The target is the ribosomal silencing factor RsfS from Waddliaceae.

Target sequence: MSKDEIKMLQAIAQAIYDKKGVNIIAIDVKKSSSLTDYFLIAEGSVERHVSALASSVKETVKEMGGHIFHIDGDQLGDWVVMDCGQILIHLFVPALRDKYSLEELWHDGEIVDLNIQIKEA

Starting minibinder sequence: ERERRIRELIEEAFNEREELLEMYEERARREGGETEEAREDLAEQRRFIDRVFVFQMRKIARIAREMEQ

Backbone model:
């Protein structure tokens, strides 16, 4: 397990928060999955907002020396999934997050402290 | 050993797909799952499951190529 993965996860979460993404949750799934270590879910308000969040995540991963292996759904923007190696990222509009409830698949996982810094604006 | 590892990843993806389907079917039963709206929601959820599965298969294919090296 890499401490760099936690720092990457926290930076991704911060980038999403800074762009007004909400309901940001990360789950440690190492006990249940061999495909990824962490699962991150967040919301944008509308499709364009979700697409903007995805762009911020791409920038942050690149700045931290990571790699985005594949992205699906970024043309539509209602649901975007991003493979960052040991971090799998899902971004939803609110209706689809509720409809799919994907985080329930990982009910046995441990919630990760994202250490998001709250800014007064 | 490579083939065994890849088979295990594929099986994991199938198990996750099945678990999601069970979750959505149970939710539909609890919420009165015979309406047209409920059937349409389940159909959308099944398509979502398929997209997740395809995404996972692409990741497994990449892992398999990396293991060849």

All structures and binding outcomes here are computed predictions, and none comes from an assay.

## Mutant 1

E19Q/R51A is predicted to bind more tightly than the starting design and becomes the running best. In the binder's first helix, Gln19 lies against target Leu105 as the glutamate did. In the second, Ala51 keeps the arginine's contact with target Trp79. Both substitutions remove a charge beside a hydrophobic side chain, which may help, though their effects cannot be separated.

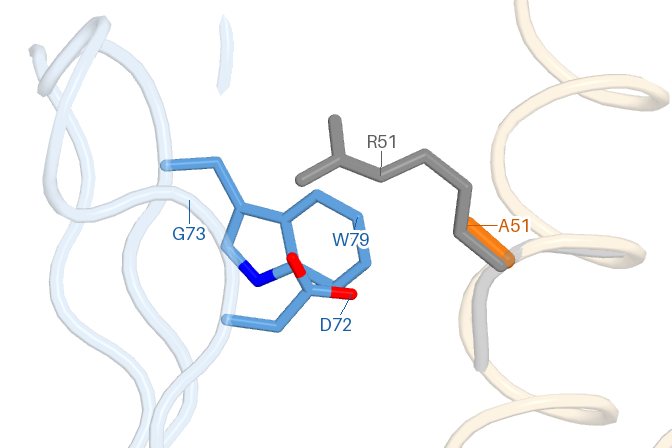
R51A near target Asp72, Gly73 and Trp79, with the old side chain in gray, the new one in orange and target residues in blue. In every panel, a dashed line is a polar contact in that particular model; the text counts only contacts that most of the models share.

## Mutant 2

R27Y/Q56F/R58T/R62S scores far below the running best and is dropped. No reliable complex is predicted. The binder gives up Arg27's hydrogen bonds to target Asp98, Lys99 and Ser101, Arg58's hydrogen bond to His70, and Arg62's salt bridge to Asp83. It also gains a bulky ring at position 56, near target Leu35. Any of these changes could contribute.

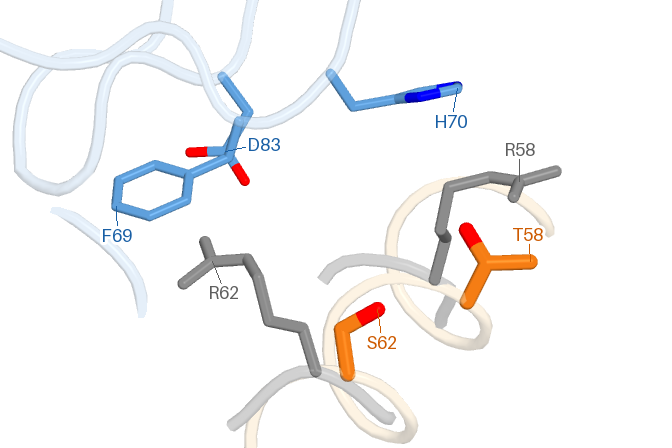
R58T and R62S, laid onto the earlier design's pose, with target Phe69, His70 and Asp83.

## Mutant 3

With R47A, predicted affinity is higher, and the substitution is carried forward. Neither arginine nor alanine makes a lasting target contact from this position in the binder's second helix, so contacts do not explain the gain. Alanine's preference for helices is one possible reason.

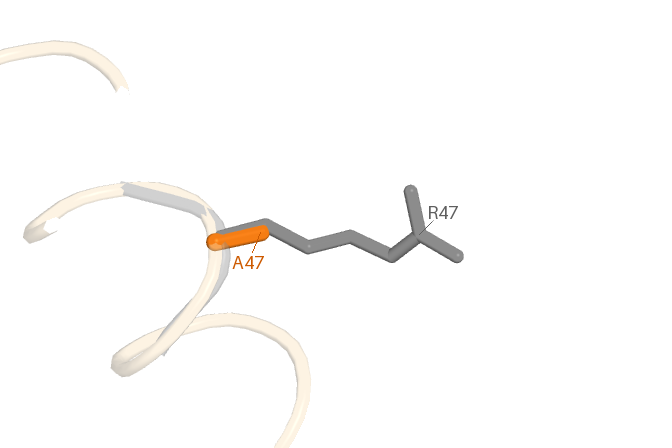
R47A, with no target residue close enough to draw.

## Mutant 4

L20K/D41Q is predicted to bind far more weakly than the running best, with no dependable pose, and is discarded. Binder Leu20 had nestled against target Leu102 and Leu105, a greasy patch where a lysine's charge would be costly to bury. Binder Asp41 had formed a salt bridge with target Lys99, which neutral glutamine cannot do. Either change may be responsible.

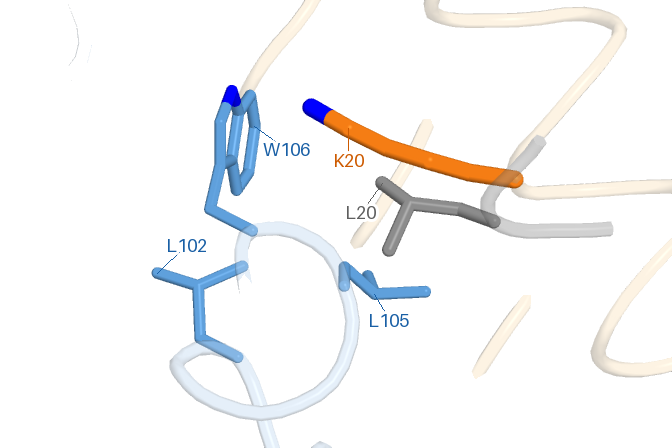
L20K beside target Leu102, Leu105 and Trp106.

## Mutant 5

R27K/I60V scores level with the running best and is not kept. Binder Arg27 hydrogen-bonds to target Ser101, whereas lysine only grazes it. At binder position 60, the smaller valine still reaches target Leu35. Both substitutions preserve the character of the side chain, and the Ser101 bond appears dispensable.

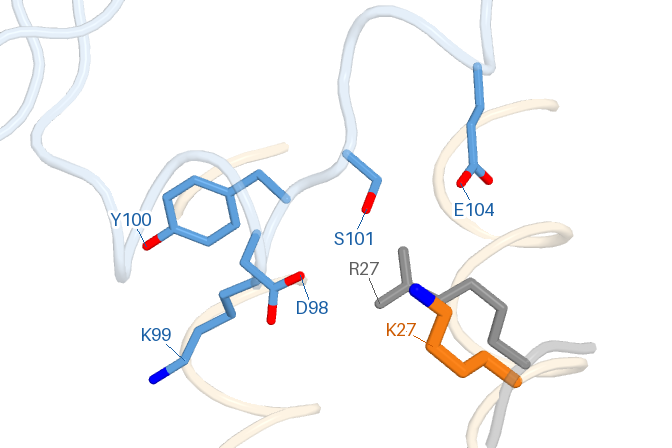
R27K with target Asp98, Lys99, Tyr100, Ser101 and Glu104.

## Mutant 6

Q45M leaves predicted affinity about the same, so the running best stands. Gln45, in the binder's second helix, hydrogen-bonds to the backbone of target Lys99 and rests against Tyr100. Methionine lies along both residues without that bond, and binder Arg27 also loses its bond to target Ser101. Added nonpolar contact may roughly offset the polar losses.

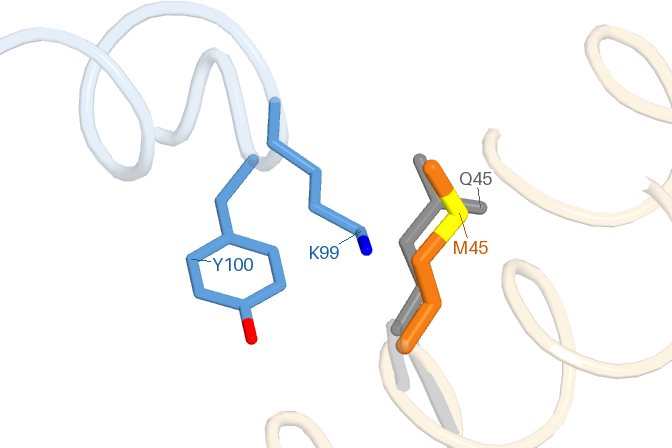
Q45M beside target Lys99 and Tyr100.

## Mutant 7

For E16T/Q45I/F55L/I63M, predicted affinity is lower, and the mutant is set aside. Binder Phe55 spreads across the target's sheet at His70, Ile71, Asp72, Val81, Met82, Asp83 and Leu88, while leucine reaches only Asp72, Trp79 and Val81. Binder Thr16 loses the glutamate's contact with target Trp106, and Ile45 gives up the backbone bond to Lys99. Position 63 stays marginal, and binder Leu20 slips off target Leu102. The smaller footprint at 55 is a plausible cause, though it is not tested alone.

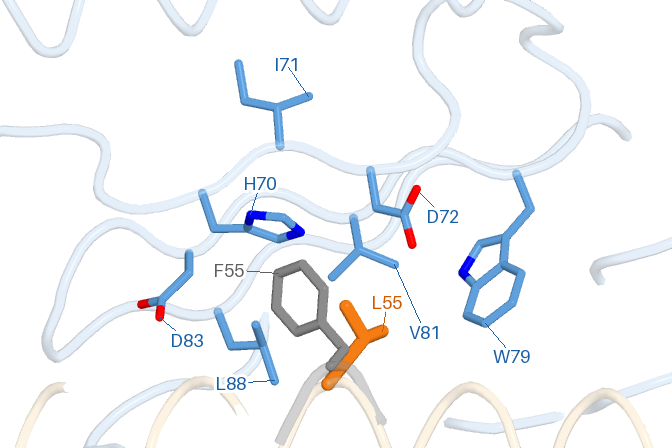
F55L with target His70, Ile71, Asp72, Trp79, Val81, Asp83 and Leu88.

## Mutant 8

F48P/K59R scores far below the running best, yields no trustworthy complex and is abandoned. Binder Phe48 had sat among target Trp79, Phe92, Tyr100 and Leu102. Proline removes that ring and is likely to distort the second helix. Binder Lys59 had paired with target Asp83 and hydrogen-bonded to the backbones of Leu35 and Gly85. Arginine keeps the charge, but its broader tip may fit less well.

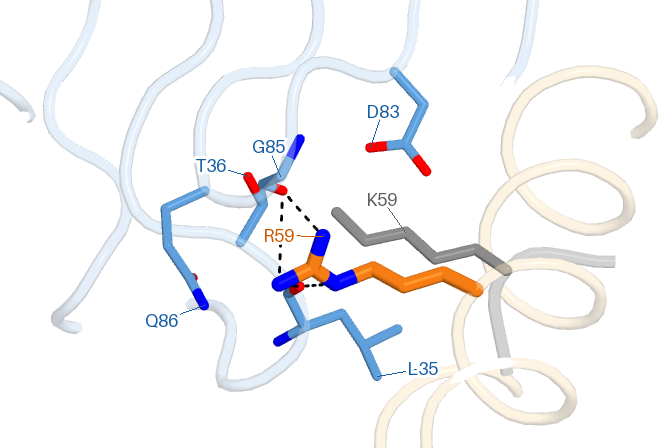
K59R among target Leu35, Thr36, Asp83, Gly85 and Gln86.

## Mutant 9

Predicted affinity is far lower for E12R/Y24K, which cannot be placed reliably on the target and is not kept. Binder Glu12 had hydrogen-bonded to target Ser33 and the backbone of Ser34, and arginine reverses its charge. Binder Tyr24 had leaned on target Tyr100 and bonded to its backbone, a dual role that lysine is poorly shaped to fill. The loss could come from either site.

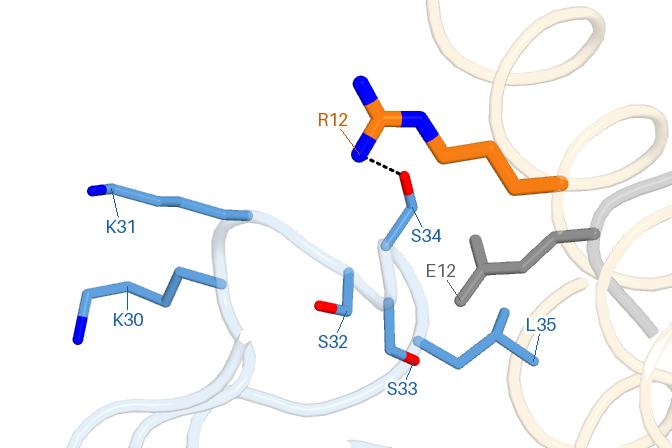
E12R beside the target stretch from Lys30 to Leu35.

## Mutant 10

R27H/E66D is predicted to bind more weakly than the running best and is dropped. Binder His27 hydrogen-bonds to target Glu104 in place of the arginine's bond to Ser101, and Asp66 loses the glutamate's faint contact with target Phe69. A new salt bridge from binder Arg58 to target Asp72 does not make up the difference. Position 27 may prefer a long, positive side chain, but the two substitutions are not separated.

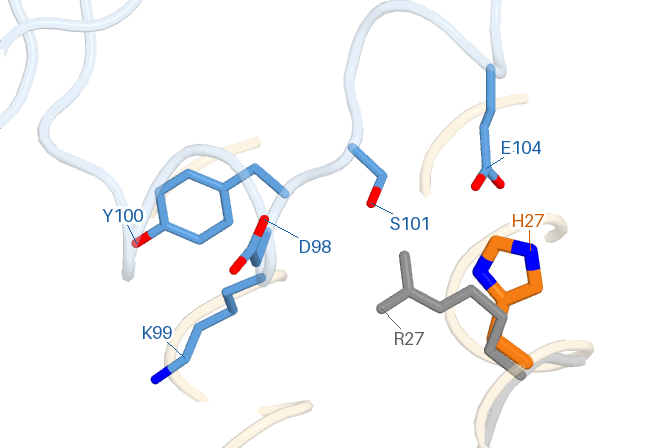
R27H with target Asp98, Lys99, Tyr100, Ser101 and Glu104.

## Mutant 11

E34G/Q45M/Q56L/R58V scores above the running best and replaces it. Binder Met45 again lies along target Lys99 and Tyr100, and Arg27 again loses its bond to target Ser101. Binder Leu56 offers target Leu35 a nonpolar partner in place of glutamine, while Val58 still touches His70 without the arginine's hydrogen bond. Gly34 sits in the binder's loop, making no sustained target contact. Since Q45M alone was neutral, the gain probably involves the other substitutions, perhaps through better hydrophobic matching or an easier turn.

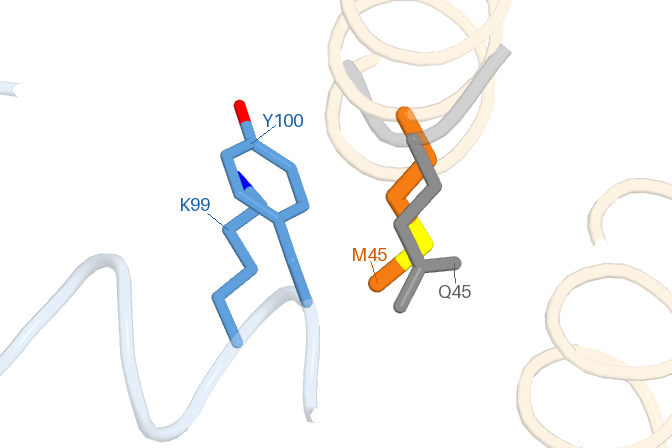
Q45M next to target Lys99 and Tyr100.

## Mutant 12

E16L scores about even with the running best and is not adopted. In the binder's first helix, leucine meets target Leu105 and Trp106 just as glutamate does. A nonpolar side chain looks the more natural partner for them, but it reaches no new residues and brings no clear predicted gain.

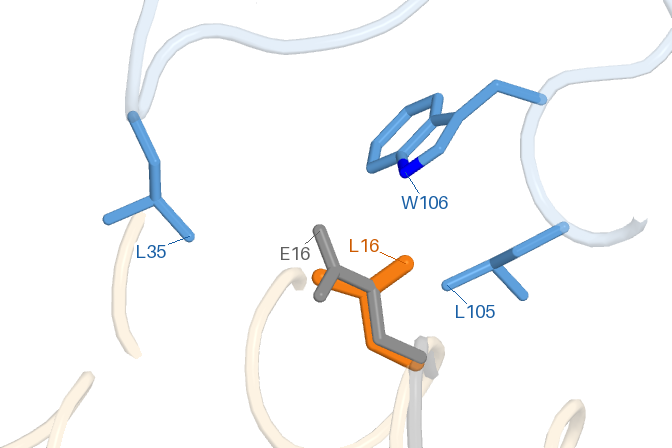
E16L with target Leu35, Leu105 and Trp106.

## Mutant 13

R2Y/E16L is predicted to bind far more weakly than the running best and is discarded. Binder Leu16 now only brushes target Leu35, Leu105 and Trp106, and binder Phe55 loses contact with target Leu88. Because E16L alone was neutral, R2Y is implicated, at least in this pairing. Neither residue at binder position 2 holds a target contact, so the effect is presumably indirect.

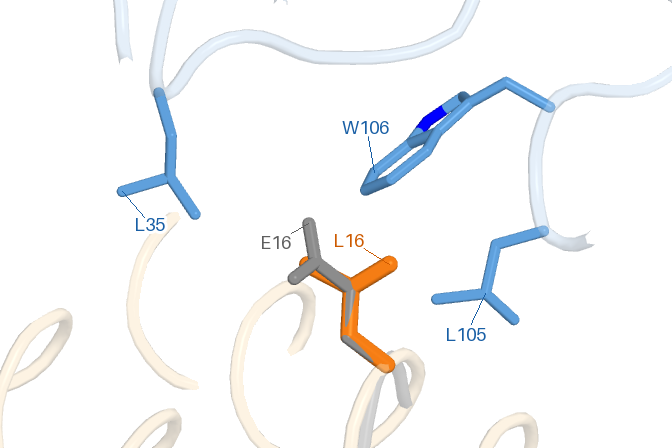
E16L near target Leu35, Leu105 and Trp106.

## Mutant 14

With E66Y, predicted affinity is far lower, and the running best stays. Glu66, near the end of the binder's second helix, only skims target Phe69, yet the tyrosine mutant has no credible bound pose. So slight a contact does not explain the drop. The added bulk or the lost charge may matter.

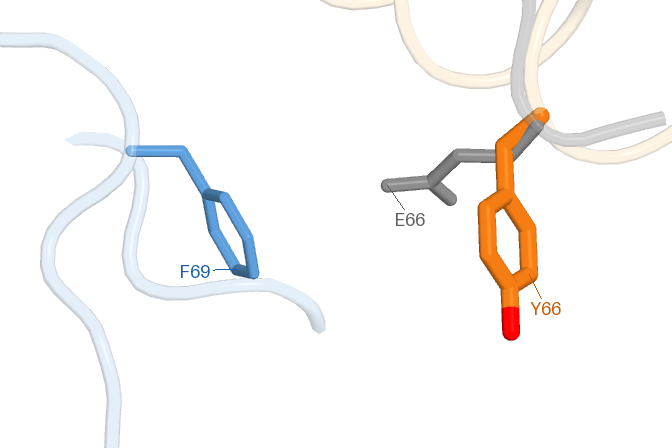
E66Y, laid onto the earlier design's pose, beside target Phe69.

## Mutant 15

E1S/E8G/E16L/R27K is predicted to bind more tightly and becomes the running best. Binder Leu16 keeps the contacts with target Leu105 and Trp106. Binder Lys27 hydrogen-bonds to the backbones of target Asp98 and Lys99, where arginine reached only that of Lys99. Binder positions 1 and 8 make no regular target contact before or after. The extra bond or the removal of three negative charges may help, but E16L alone and R27K with I60V were neutral earlier, so the credit belongs to the combination.

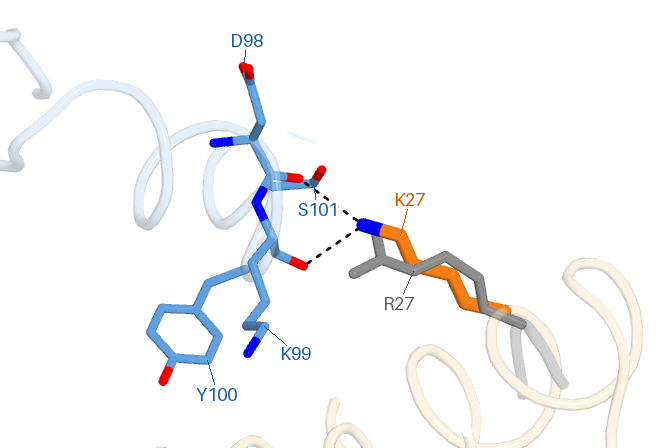
R27K with target Asp98, Lys99, Tyr100 and Ser101.

## Mutant 16

A28S makes no real difference to predicted affinity and is not kept. Neither alanine nor serine engages the target from this spot in the binder's first helix, and the small added hydroxyl seems to be tolerated.

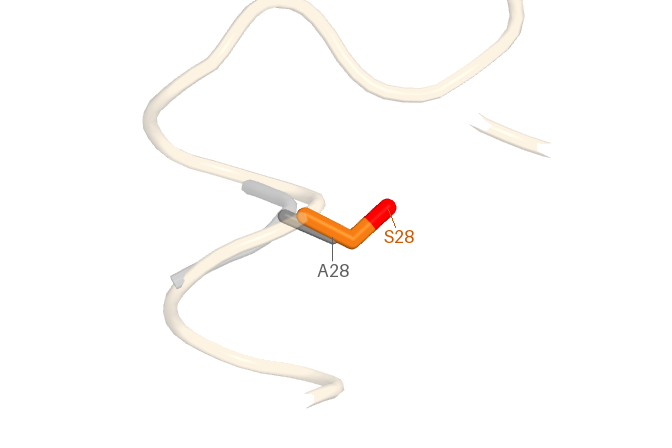
A28S, with no target residue near enough to show.

## Mutant 17

F14E scores on a par with the running best, which is retained. Binder position 14 has no persistent target contact with either side chain, which probably explains why so drastic a swap is tolerated. Binder Met23 loses its contact with target Glu104 at no evident cost.

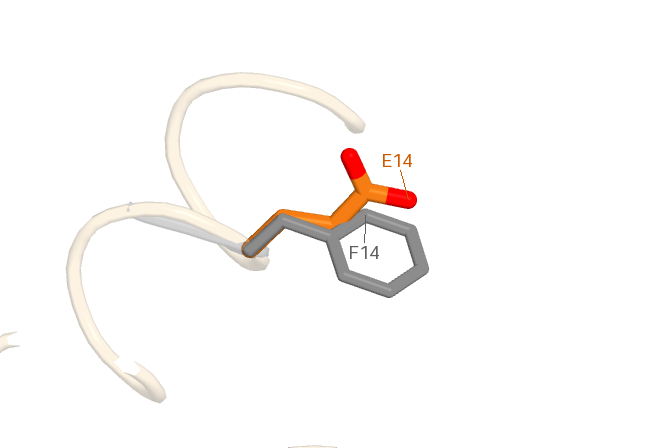
F14E, with no target residue within drawing range.

## Mutant 18

Y24V/F55M/L56W/K59N scores far below the running best, gives no convincing complex and is dropped. The binder loses Tyr24's ring and hydrogen bond at target Tyr100, Phe55's broad aromatic face on the sheet, and Lys59's salt bridge to Asp83. Tryptophan at 56 may also crowd target Leu35. No single substitution can be blamed.

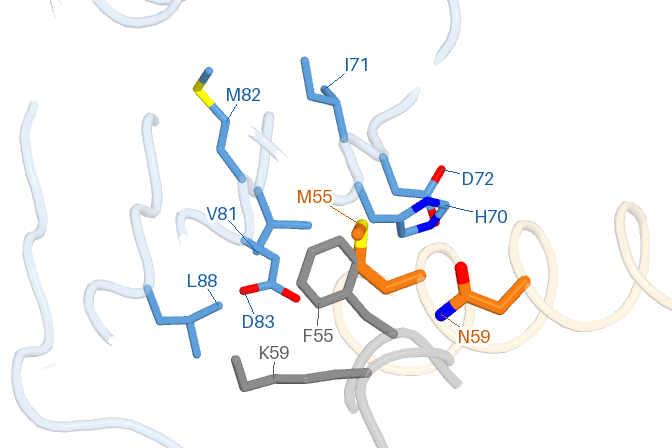
F55M and K59N, laid onto the earlier design's pose, with target His70, Ile71, Asp72, Val81, Met82, Asp83 and Leu88.

## The resulting design

The best design overall is mutant 15, which also carries the substitutions of mutants 1, 3 and 11. Its interface is modelled with confidence, and its predicted affinity is far higher than that of the starting design.

Final sequence: SRERRIRGLIEEAFNLREQLLEMYEEKARREGGGTEEAREDLAEMRAFIDAVFVFLMVKIARIAREMEQ

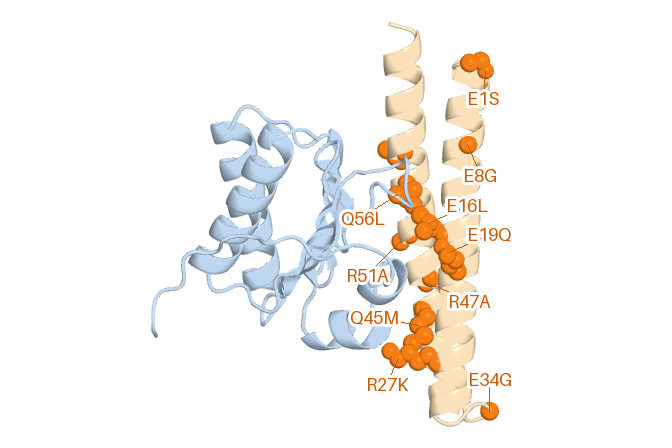
The whole final complex, with the target in pale blue, the binder in pale orange and side chains that differ from the start as orange spheres.

## What the target wants

The predictions favor a hydrophobic core built on two binder aromatics: Phe48 among target Trp79, Phe92, Tyr100 and Leu102, and Phe55 across the sheet around Val81. Binder Leu20 covers target Leu102 and Leu105, while Leu9, Leu56 and Ile60 gather at Leu35.

Around this core, they favor keeping the binder's polar anchors: Glu12 at target Ser33 and Ser34, Tyr24 at Tyr100, Asp41 and Glu44 at Lys99, and Lys59 and Arg62 at Asp83. Binder position 27 suits lysine or arginine, which can reach the target backbone near Lys99. Support for both core and anchors comes from modelled contacts and combined substitutions, so individual contributions remain uncertain.

Elsewhere, uncharged binder residues feature in the improved mutants: Gln19 by target Leu105, Ala51 by Trp79, Val58 by His70, and Ala47, the only one shown to help alone. Binder position 16 accepts glutamate or leucine, and 45 accepts glutamine or methionine.

The predictions argue against shrinking the core aromatics, putting proline in the second helix, placing a charge at position 20, or stripping or reversing the anchors' charges. Tyrosine at binder position 66, and apparently at 2, is also best avoided, even though neither site has much direct contact with the target.